# Stepwise swaps in a nanobody against an Entotheonella glyoxalase-like protein

The target is a glyoxalase-like domain-containing protein from Entotheonella.

Target sequence: MPFELDHVLICTHVDAPEADRLVNFGLTEGPSNVHPGQGTANRRFFFHNAMLECFWVHTPEEARNATTRPTHLWPRWQGRGGETSPFAICLRPQSPQTDIIPFPTWPYRPAYVPGPMVIHMGENASVVTEPLLFYNALGGRPDQSDSPPPLDHPMGFREVTSLRLHSPEPSPASPTLQDALQTGVFTLHTDTEYWIEVGFNQERQGKTMDFRPALPLVFCW

Starting nanobody, numbered sequentially along the chain: QVQLVESGGGLVQAGGSLRLSCAASGRTDSINYIGWFRQAPGKERDIVAAILWVFGSTYYADSVKGRFTISRDNAKNTVYLQMNSLKPEDTAVYYCNALYYDERRLKVFESWGQGTQVTVSS

Predicted structure:
């Protein structure tokens, strides 16, 4: 499999009070980011191979500006309560030798990324009932960083090993989503609401934690 | 504001090495990325390498991959460009560049150093 999960994003309220549920559960929080010119920010939780991002819009004017508008981040965040998918999924290459991008993309050039570099945004961005898809050609495992974020979690979560996305209306899936699904990095299931299951450590312990309704998220391990 | 001061340029023979330094001062906790650009005579300014604070990753132009290494010393707020196996084509003025966010103005700003000359003789 030449592609891996880089990170998964969940839209939250401003400042992500929902992430306090993850901290109270016992996750170790990593450094946050601000996305200048995009009007968004996050709180993040890092594992050896991937990251979980809690994401919000703090400046609607920037989320609606000419550069950001084609991502549809604003309507996606506004509709996070059930009208739109509150999720984004970022893939990365398994090896730096591949130049293949796993689904149709357009080059997104936000203010916080220098000149010739782009974020490869999925062509399904305007299909707001589907997860936003993007590809980080420079992405890598957090545990291979020269200055890694906190990776140790008291319950022993090391690696994300499965991602199951539930969606009320993904049929028929756009060509972009179909290509992303063929990578095998995540699976898509029809349900009455949007939510995700994140499995850790091959789910060897058979345990779950359900954060709904505060977060549309279940951990399995 | 973020201020950038470069050093370490000079004349070197092909195959040689140089290390450029870029010292950052001011509101360095607001930097989104910092990196190196170069401009050869009669050509446009091109990106060489960058450290992306937001992504925790590095970028290298294809022409320098495997030869140049960008690194950071957080204690000194300094970014380095180690340039090995230098070629005459690497001759250029090298500029340090940073992009930073001003939360009070909700606006992105850019800073450039004054540049340092690198000359690679054959």
């Amino acid at each position: 499999m030449p592609f891996e999960l880089d990170h998964v994003l969940i839209c939250t309220h401003v400042d992500a009070p929902e992430a306090d549920r993850l901290v109270n559960f016992g996750l170790t929080e990593g450094p946050s980011n601000v996305h200048p010119g995009q009007g968004t920010a996050n709180r993040r939780f890092f594992f050896h191979n991937a990251m979980l991002e809690c994401f919000w819009v703090h400046t609607p004017e920037e989320a609606r500006n000419a550069t950001t508008r084609p991502t549809h981040l604003w309507p996606r965040w506004q509709g996070r309560g059930g009208e739109t998918s509150p999720f984004a999924i970022c893939l990365r290459p398994q090896s730096p030798q591949t130049d293949i991008i796993p689904f149709p993309t357009w080059p997104y050039r936000p203010a916080y990324v220098p000149g010739p570099m782009v974020i490869h945004m999925g062509e399904n961005a305007s299909v707001v009932t589907e997860p936003l898809l993007f590809y980080n050609a420079l992405g890598g495992r957090p545990d291979q960083s020269d200055s890694p974020p906190p990776l140790d979690h008291p319950m022993g979560f090391r690696e994300v090993t499965s991602l199951r996305l539930h969606s009320p209306e993904p049929s028929p899936a756009s060509p972009t989503l179909q290509d992303a699904l063929q990578t095998g990095v995540f699976t898509l299931h029809t349900d009455t609401e949007y939510w995700i299951e994140v499995g850790f450590n091959q789910e060897r312990q058979g345990k779950t934690m359900d954060f709904r309704p505060a977060l549309p998220l279940v951990f399995c391990w | 504001q973020v201020q950038l001061v470069e050093s370490g340029g000079g004349l070197v023979q092909a195959g040689g090495s140089l290390r450029l330094s870029c010292a950052a001062s001011g509101r360095t906790d607001s930097i989104n990325y910092i990196g190196w650009f170069r401009q050869a005579p009669g050509k446009e300014r091109d990106i060489v390498a960058a450290i992306l604070w937001v992504f925790g990753s590095t970028y290298y132009a294809d022409s320098v991959k495997g030869r140049f290494t960008i690194s950071r010393d957080n204690a000194k707020n300094t970014v380095y460009l180690q340039m090995n196996s230098l070629k005459p084509e690497d001759t250029a003025v090298y500029y340090c560049n940073a992009l930073y966010y001003d939360e009070r103005r909700l606006k992105v700003f850019e800073s450039w150093g004054q540049g340092t000359q690198v000359t690679v003789s054959s």

Every structure and binding outcome here comes from computation rather than experiment.

## Step 1: L99I and V108N

Let's talk about L99I and V108N, which together are predicted to hurt binding to the target. Both sit in the nanobody's CDR3, where Leu99 rests against the target's Tyr112 and Val108 against its Pro36.

Isoleucine moves a branch closer to the backbone, while asparagine replaces a nonpolar group with a polar amide. Either could disturb the fit, but the variant cannot be placed reliably on the target, and the two effects cannot be separated. The starting design remains the current lead.

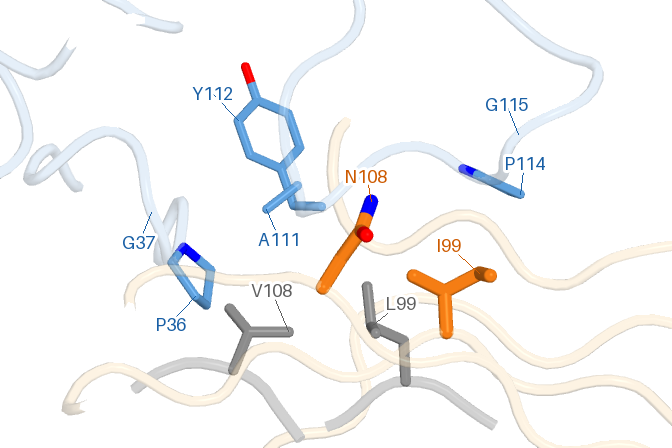
L99I and V108N near the target's Pro36 and Tyr112, with old side chains in gray, new ones in orange and target residues in blue. These views use one predicted model apiece and draw its polar contacts as dashes; the text goes by what most predictions agree on, which may be fewer bonds.

## Step 2: Y33R

The Y33R variant's predicted grip on the target is looser than before. In the current lead, Tyr33 of CDR1 lies against the target's Pro114, a common pairing of an aromatic face with a proline ring.

Arginine trades that ring for a flexible, charged chain, which probably suits this surface less well. The variant's position is too uncertain to show new contacts, and Tyr33 stays.

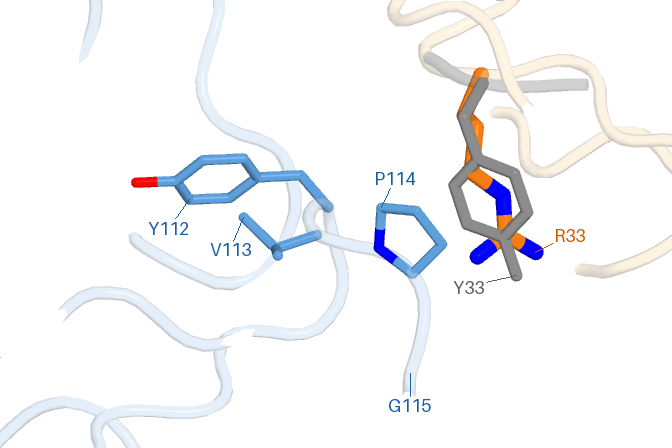
Y33R beside the target's Tyr112, Val113 and Pro114.

## Step 3: Y33M and V54T

Next come Y33M and V54T, and the result is predicted to bind more loosely than the current lead. Methionine is nonpolar but lacks the flat ring that Tyr33 offers the target's Pro114. In CDR2, threonine keeps the shape of Val54 but puts a hydroxyl where a nonpolar side chain meets the target's Tyr112.

No dependable binding arrangement emerges, so either swap could be responsible. Neither is kept.

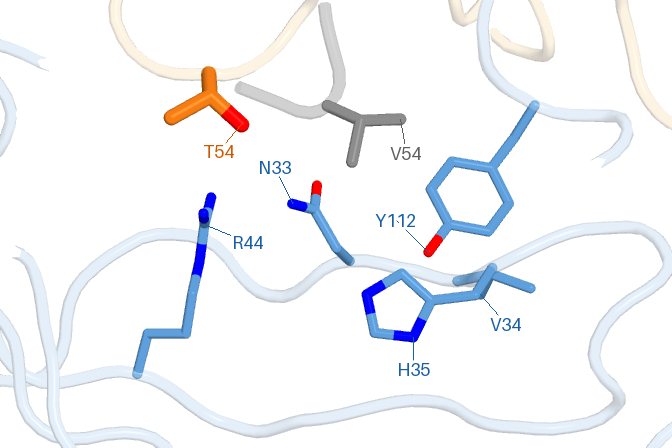
V54T near the target's Arg44 and Tyr112, with the variant overlaid on the earlier design's pose.

## Step 4: V108G

Consider V108G, which is predicted to help binding greatly. Val108 of CDR3 presses against the target's Pro36, whereas glycine, with no side chain, only grazes it.

Less contact does not by itself explain the gain. Valine may crowd the interface, or glycine may let the loop settle into a more suitable shape. Both readings fit step 1, where the asparagine tried here still has a sizeable side chain. V108G joins the current lead.

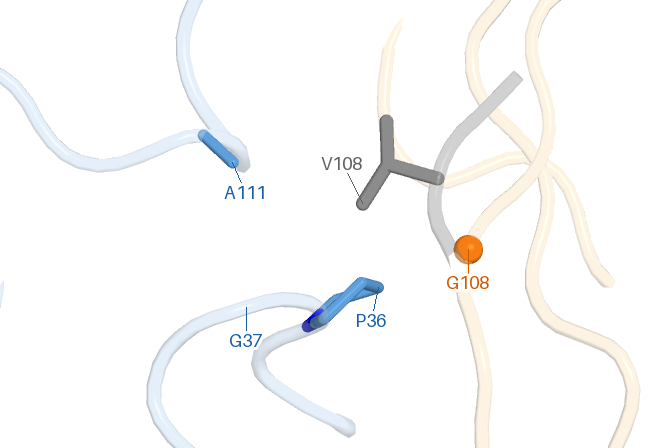
V108G next to the target's Pro36, Gly37 and Ala111.

## Step 5: Y101R

With Y101R, the modelled grip on the target loosens. Tyr101 of CDR3 spans the target's Val34 and Pro36, while arginine keeps only the contact with Val34.

A broad ring appears to cover these two nonpolar residues better than a narrow chain with a charged tip. The current lead keeps Tyr101.

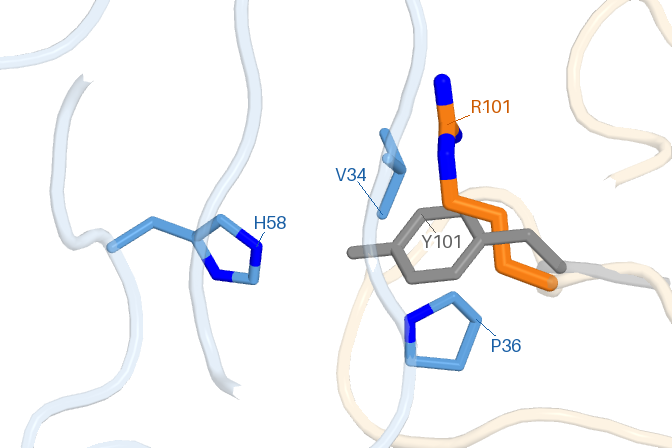
Y101R beside the target's Val34, Pro36 and His58.

## Step 6: L52M and F55T

The pair under evaluation is L52M and F55T, and it yields a far looser predicted binder than the current lead. Both positions are in CDR2. Leu52 nestles against the target's Pro114 and Met117, and Phe55 reaches its Val113, Met117, Ile119 and Asn136.

Threonine is probably too small and polar to fill this largely hydrophobic patch, and methionine is more flexible than leucine. The variant finds no trustworthy placement, and neither swap is tested alone, so the cause stays open. Both are dropped.

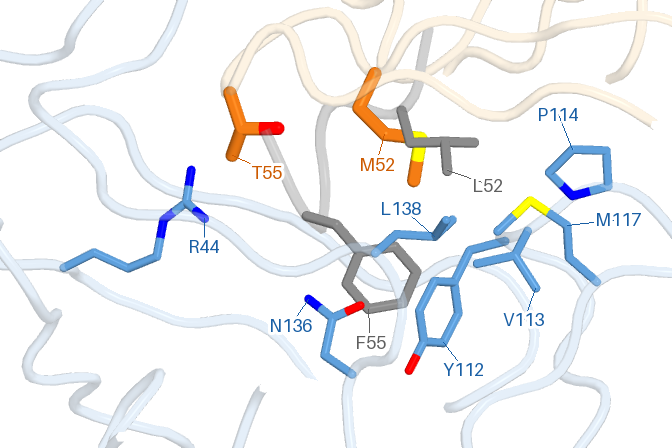
L52M and F55T near the target's Val113, Pro114, Met117 and Asn136, with the variant overlaid on the earlier design's pose.

## Step 7: Y33W and V54A

Let's turn to Y33W and V54A, a combination predicted to hurt binding. The nanobody's Tyr33 lies along the target's Tyr112, Val113 and Pro114. Tryptophan hydrogen-bonds to the backbone of Tyr112 but stays packed only against Pro114.

Val54 contacts the target's Tyr112 and makes a backbone hydrogen bond to its Arg44. Alanine loses both, merely brushing Asn33 and Arg44. Elsewhere, the nanobody's Tyr101 gains the target's His58, while Phe55 loses Val113. The lost contacts seem to outweigh the new ones, and the current lead is unchanged.

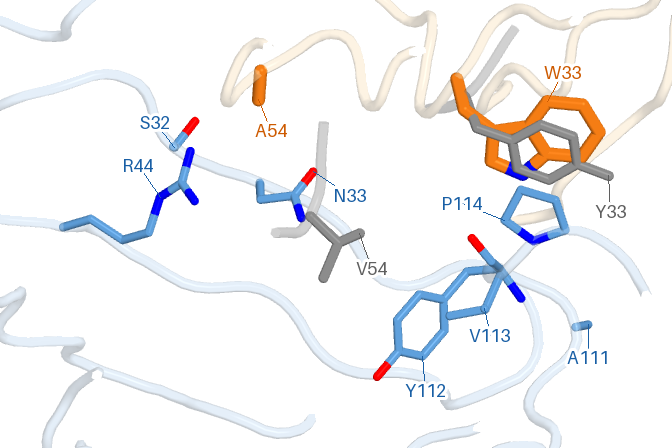
Y33W and V54A among the target's Asn33, Arg44, Tyr112 and Pro114.

## Step 8: Y59P

The Y59P variant's computed hold on the target is much weaker than before. Yet proline at this CDR2 position meets the same target residues as tyrosine, Met117 and Leu138, and the nanobody's Asn32 gains a hydrogen bond to the target's Asn33.

The contacts therefore do not explain the drop. Proline offers less surface, restricts the backbone and has no amide hydrogen, so it may strain the strand leaving CDR2. Tyr59 stays.

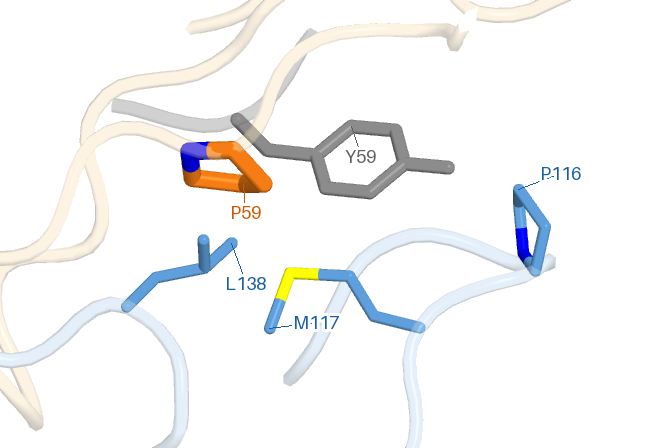
Y59P against the target's Pro116, Met117 and Leu138.

## Step 9: G56I

Now G56I is evaluated, and the variant is predicted to bind more tightly than the current lead. Gly56 of CDR2 hardly reaches the target's Ser145. Isoleucine extends to the target's Phe46, and the nanobody's Leu52 picks up a contact with Val113.

A hydrophobic side chain seems to fill space that glycine leaves empty. G56I is carried forward.

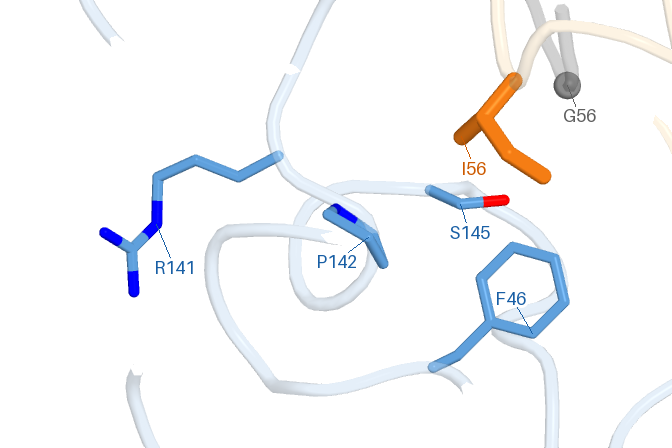
G56I near the target's Phe46, Arg141, Pro142 and Ser145.

## Step 10: W53K and R104E

Take W53K and R104E, which together are predicted to help binding. Trp53 of CDR2 only skims the target's Asn33 and Arg44. Lysine lies against Asn33, hydrogen-bonds to the backbone of Ser32 and uses its own backbone to bond with Arg44, a partner that the nanobody's Val54 gives up. Ile56 also gains the target's Pro149.

A slender chain with a polar tip plausibly suits this polar spot better than a bulky ring. Position 104 in CDR3 makes no lasting contact with either side chain, but its charge reversal could still contribute. Both swaps enter the current lead.

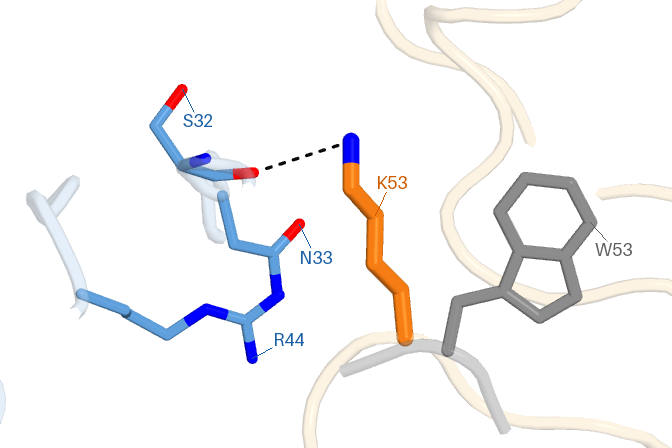
W53K beside the target's Ser32, Asn33 and Arg44.

## Step 11: L106K

The L106K variant's predicted grip is about as tight as before. Leu106 of CDR3 makes only glancing contact with the target's Glu62, and lysine just brushes Thr59 and Glu62.

The opposite charges form no salt bridge in the model, perhaps because this position lies at the exposed edge of the interface. The current lead retains Leu106.

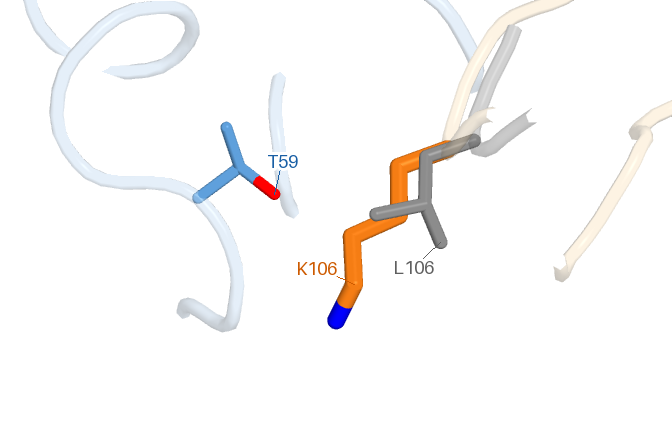
L106K near the target's Thr59.

## Step 12: Y33F

Y33F is the next swap, and it gives a far looser predicted binder than the current lead. Only a hydroxyl is removed, but the ring leaves the target's Tyr112 and Val113, keeping Pro114 and meeting Met117.

The effects spread. The nanobody's Asn32 loses its hydrogen bond to the target's Asn33 and its contact with Pro36. Framework residue Ile47 loses the target's Pro114, which Leu99 now touches. An aromatic ring alone seems insufficient, and tyrosine's particular shape and hydroxyl may help seat the surrounding loops. Tyr33 is kept.

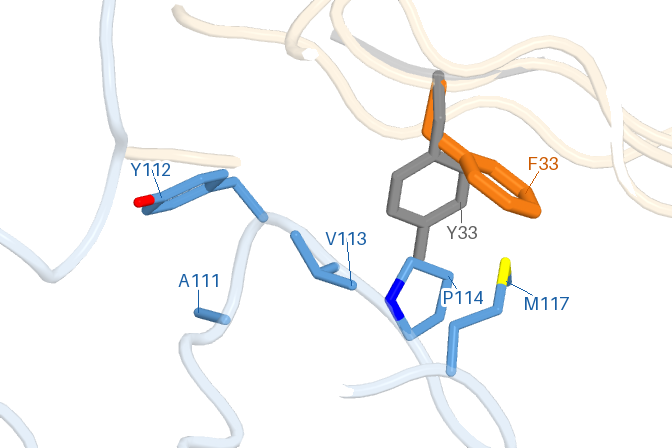
Y33F among the target's Tyr112, Val113, Pro114 and Met117.

## Step 13: T58P and E110N

Let's look at T58P and E110N, which jointly improve predicted binding. Position 58 in CDR2 only grazes the target's Leu138 before and after, and position 110 in CDR3 has no persistent contact either way.

The changes appear elsewhere. The nanobody's Phe55 gains the target's Val113 and Leu138, and Ile56 forms a backbone-to-backbone hydrogen bond with Leu138. Meanwhile Tyr33 loses Val113, Ile47 loses Pro114, and Lys53 loses its bond to Arg44. Proline may hold CDR2 in a useful shape, though removing the charge at 110 could also matter. Both swaps are carried forward.

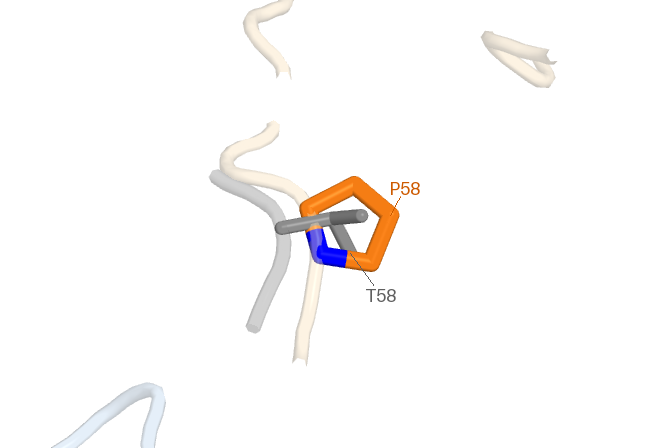
T58P, with no target residue close enough to be drawn.

## Step 14: I56D

With I56D, the predicted grip on the target is looser than before. The nanobody's Ile56 rests against the target's Gly140 and Ser145. Aspartate preserves the backbone bond to Leu138 and the Gly140 contact, and adds a hydrogen bond to Gly140's backbone.

However, it loses Ser145 and brings a negative charge close to the target's Asp6, while the nanobody's Leu52 slips off Pro114. Repulsion and reduced packing probably cost more than the new bond returns. Ile56 stays.

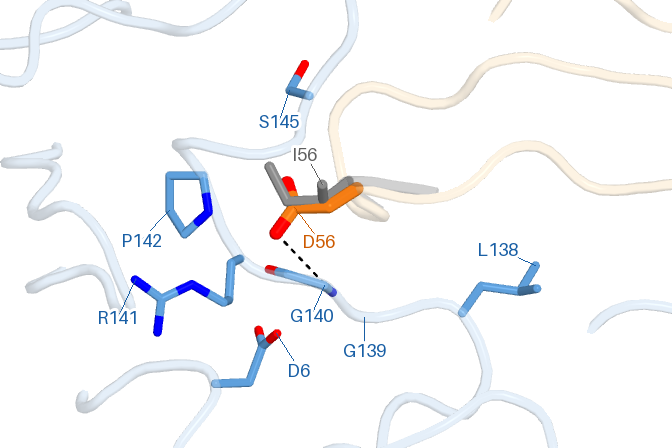
I56D near the target's Asp6, Leu138, Gly140 and Ser145.

## What this target wants from a binder

The best design overall comes from step 13 and carries W53K, G56I, T58P, R104E, V108G and E110N. It is predicted to bind far better than the starting nanobody, with a confidently modelled interface.

Final sequence: QVQLVESGGGLVQAGGSLRLSCAASGRTDSINYIGWFRQAPGKERDIVAAILKVFISPYYADSVKGRFTISRDNAKNTVYLQMNSLKPEDTAVYYCNALYYDEERLKGFNSWGQGTQVTVSS

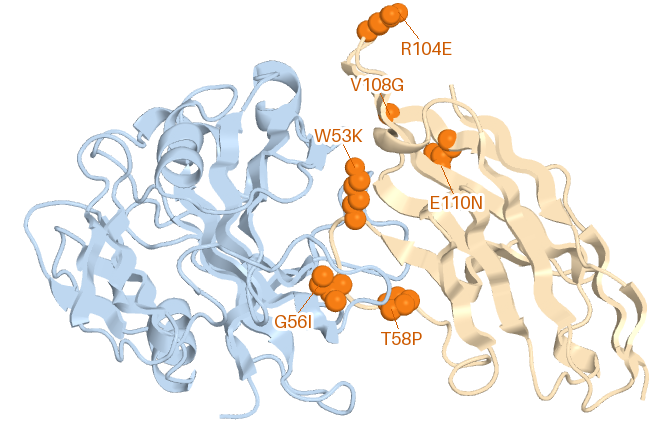
The final complex, with the target in pale blue, the nanobody in pale orange and the side chains that differ from the start as orange spheres.

The predictions favor nonpolar and aromatic coverage of the target from Tyr112 to Ile119, and of Leu138. The nanobody supplies it through Tyr33, Ile47, Leu52, Val54, Phe55 and Tyr59. Position 33 appears especially selective, since every variant replacing its tyrosine fares worse. Leu99 and Tyr101 cover the target's Pro36, with Tyr101 also reaching Val34.

Hydrogen bonds complete the modelled interface. The backbones of the nanobody's Ile56 and Ser57 pair with the target's Leu138, Asn32 bonds to the target's Asn33 and Val34, and framework residue Asn74 bonds to its Ser147.

Among single swaps, the predictions favor glycine at 108 and hydrophobic isoleucine at 56. Lys53 with Glu104, and Pro58 with Asn110, are supported only as pairs. The predictions argue against arginine at 33 or 101, proline at 59, replacing Leu52 and Phe55 with methionine and threonine, and a negative charge at 56, close to the target's Asp6.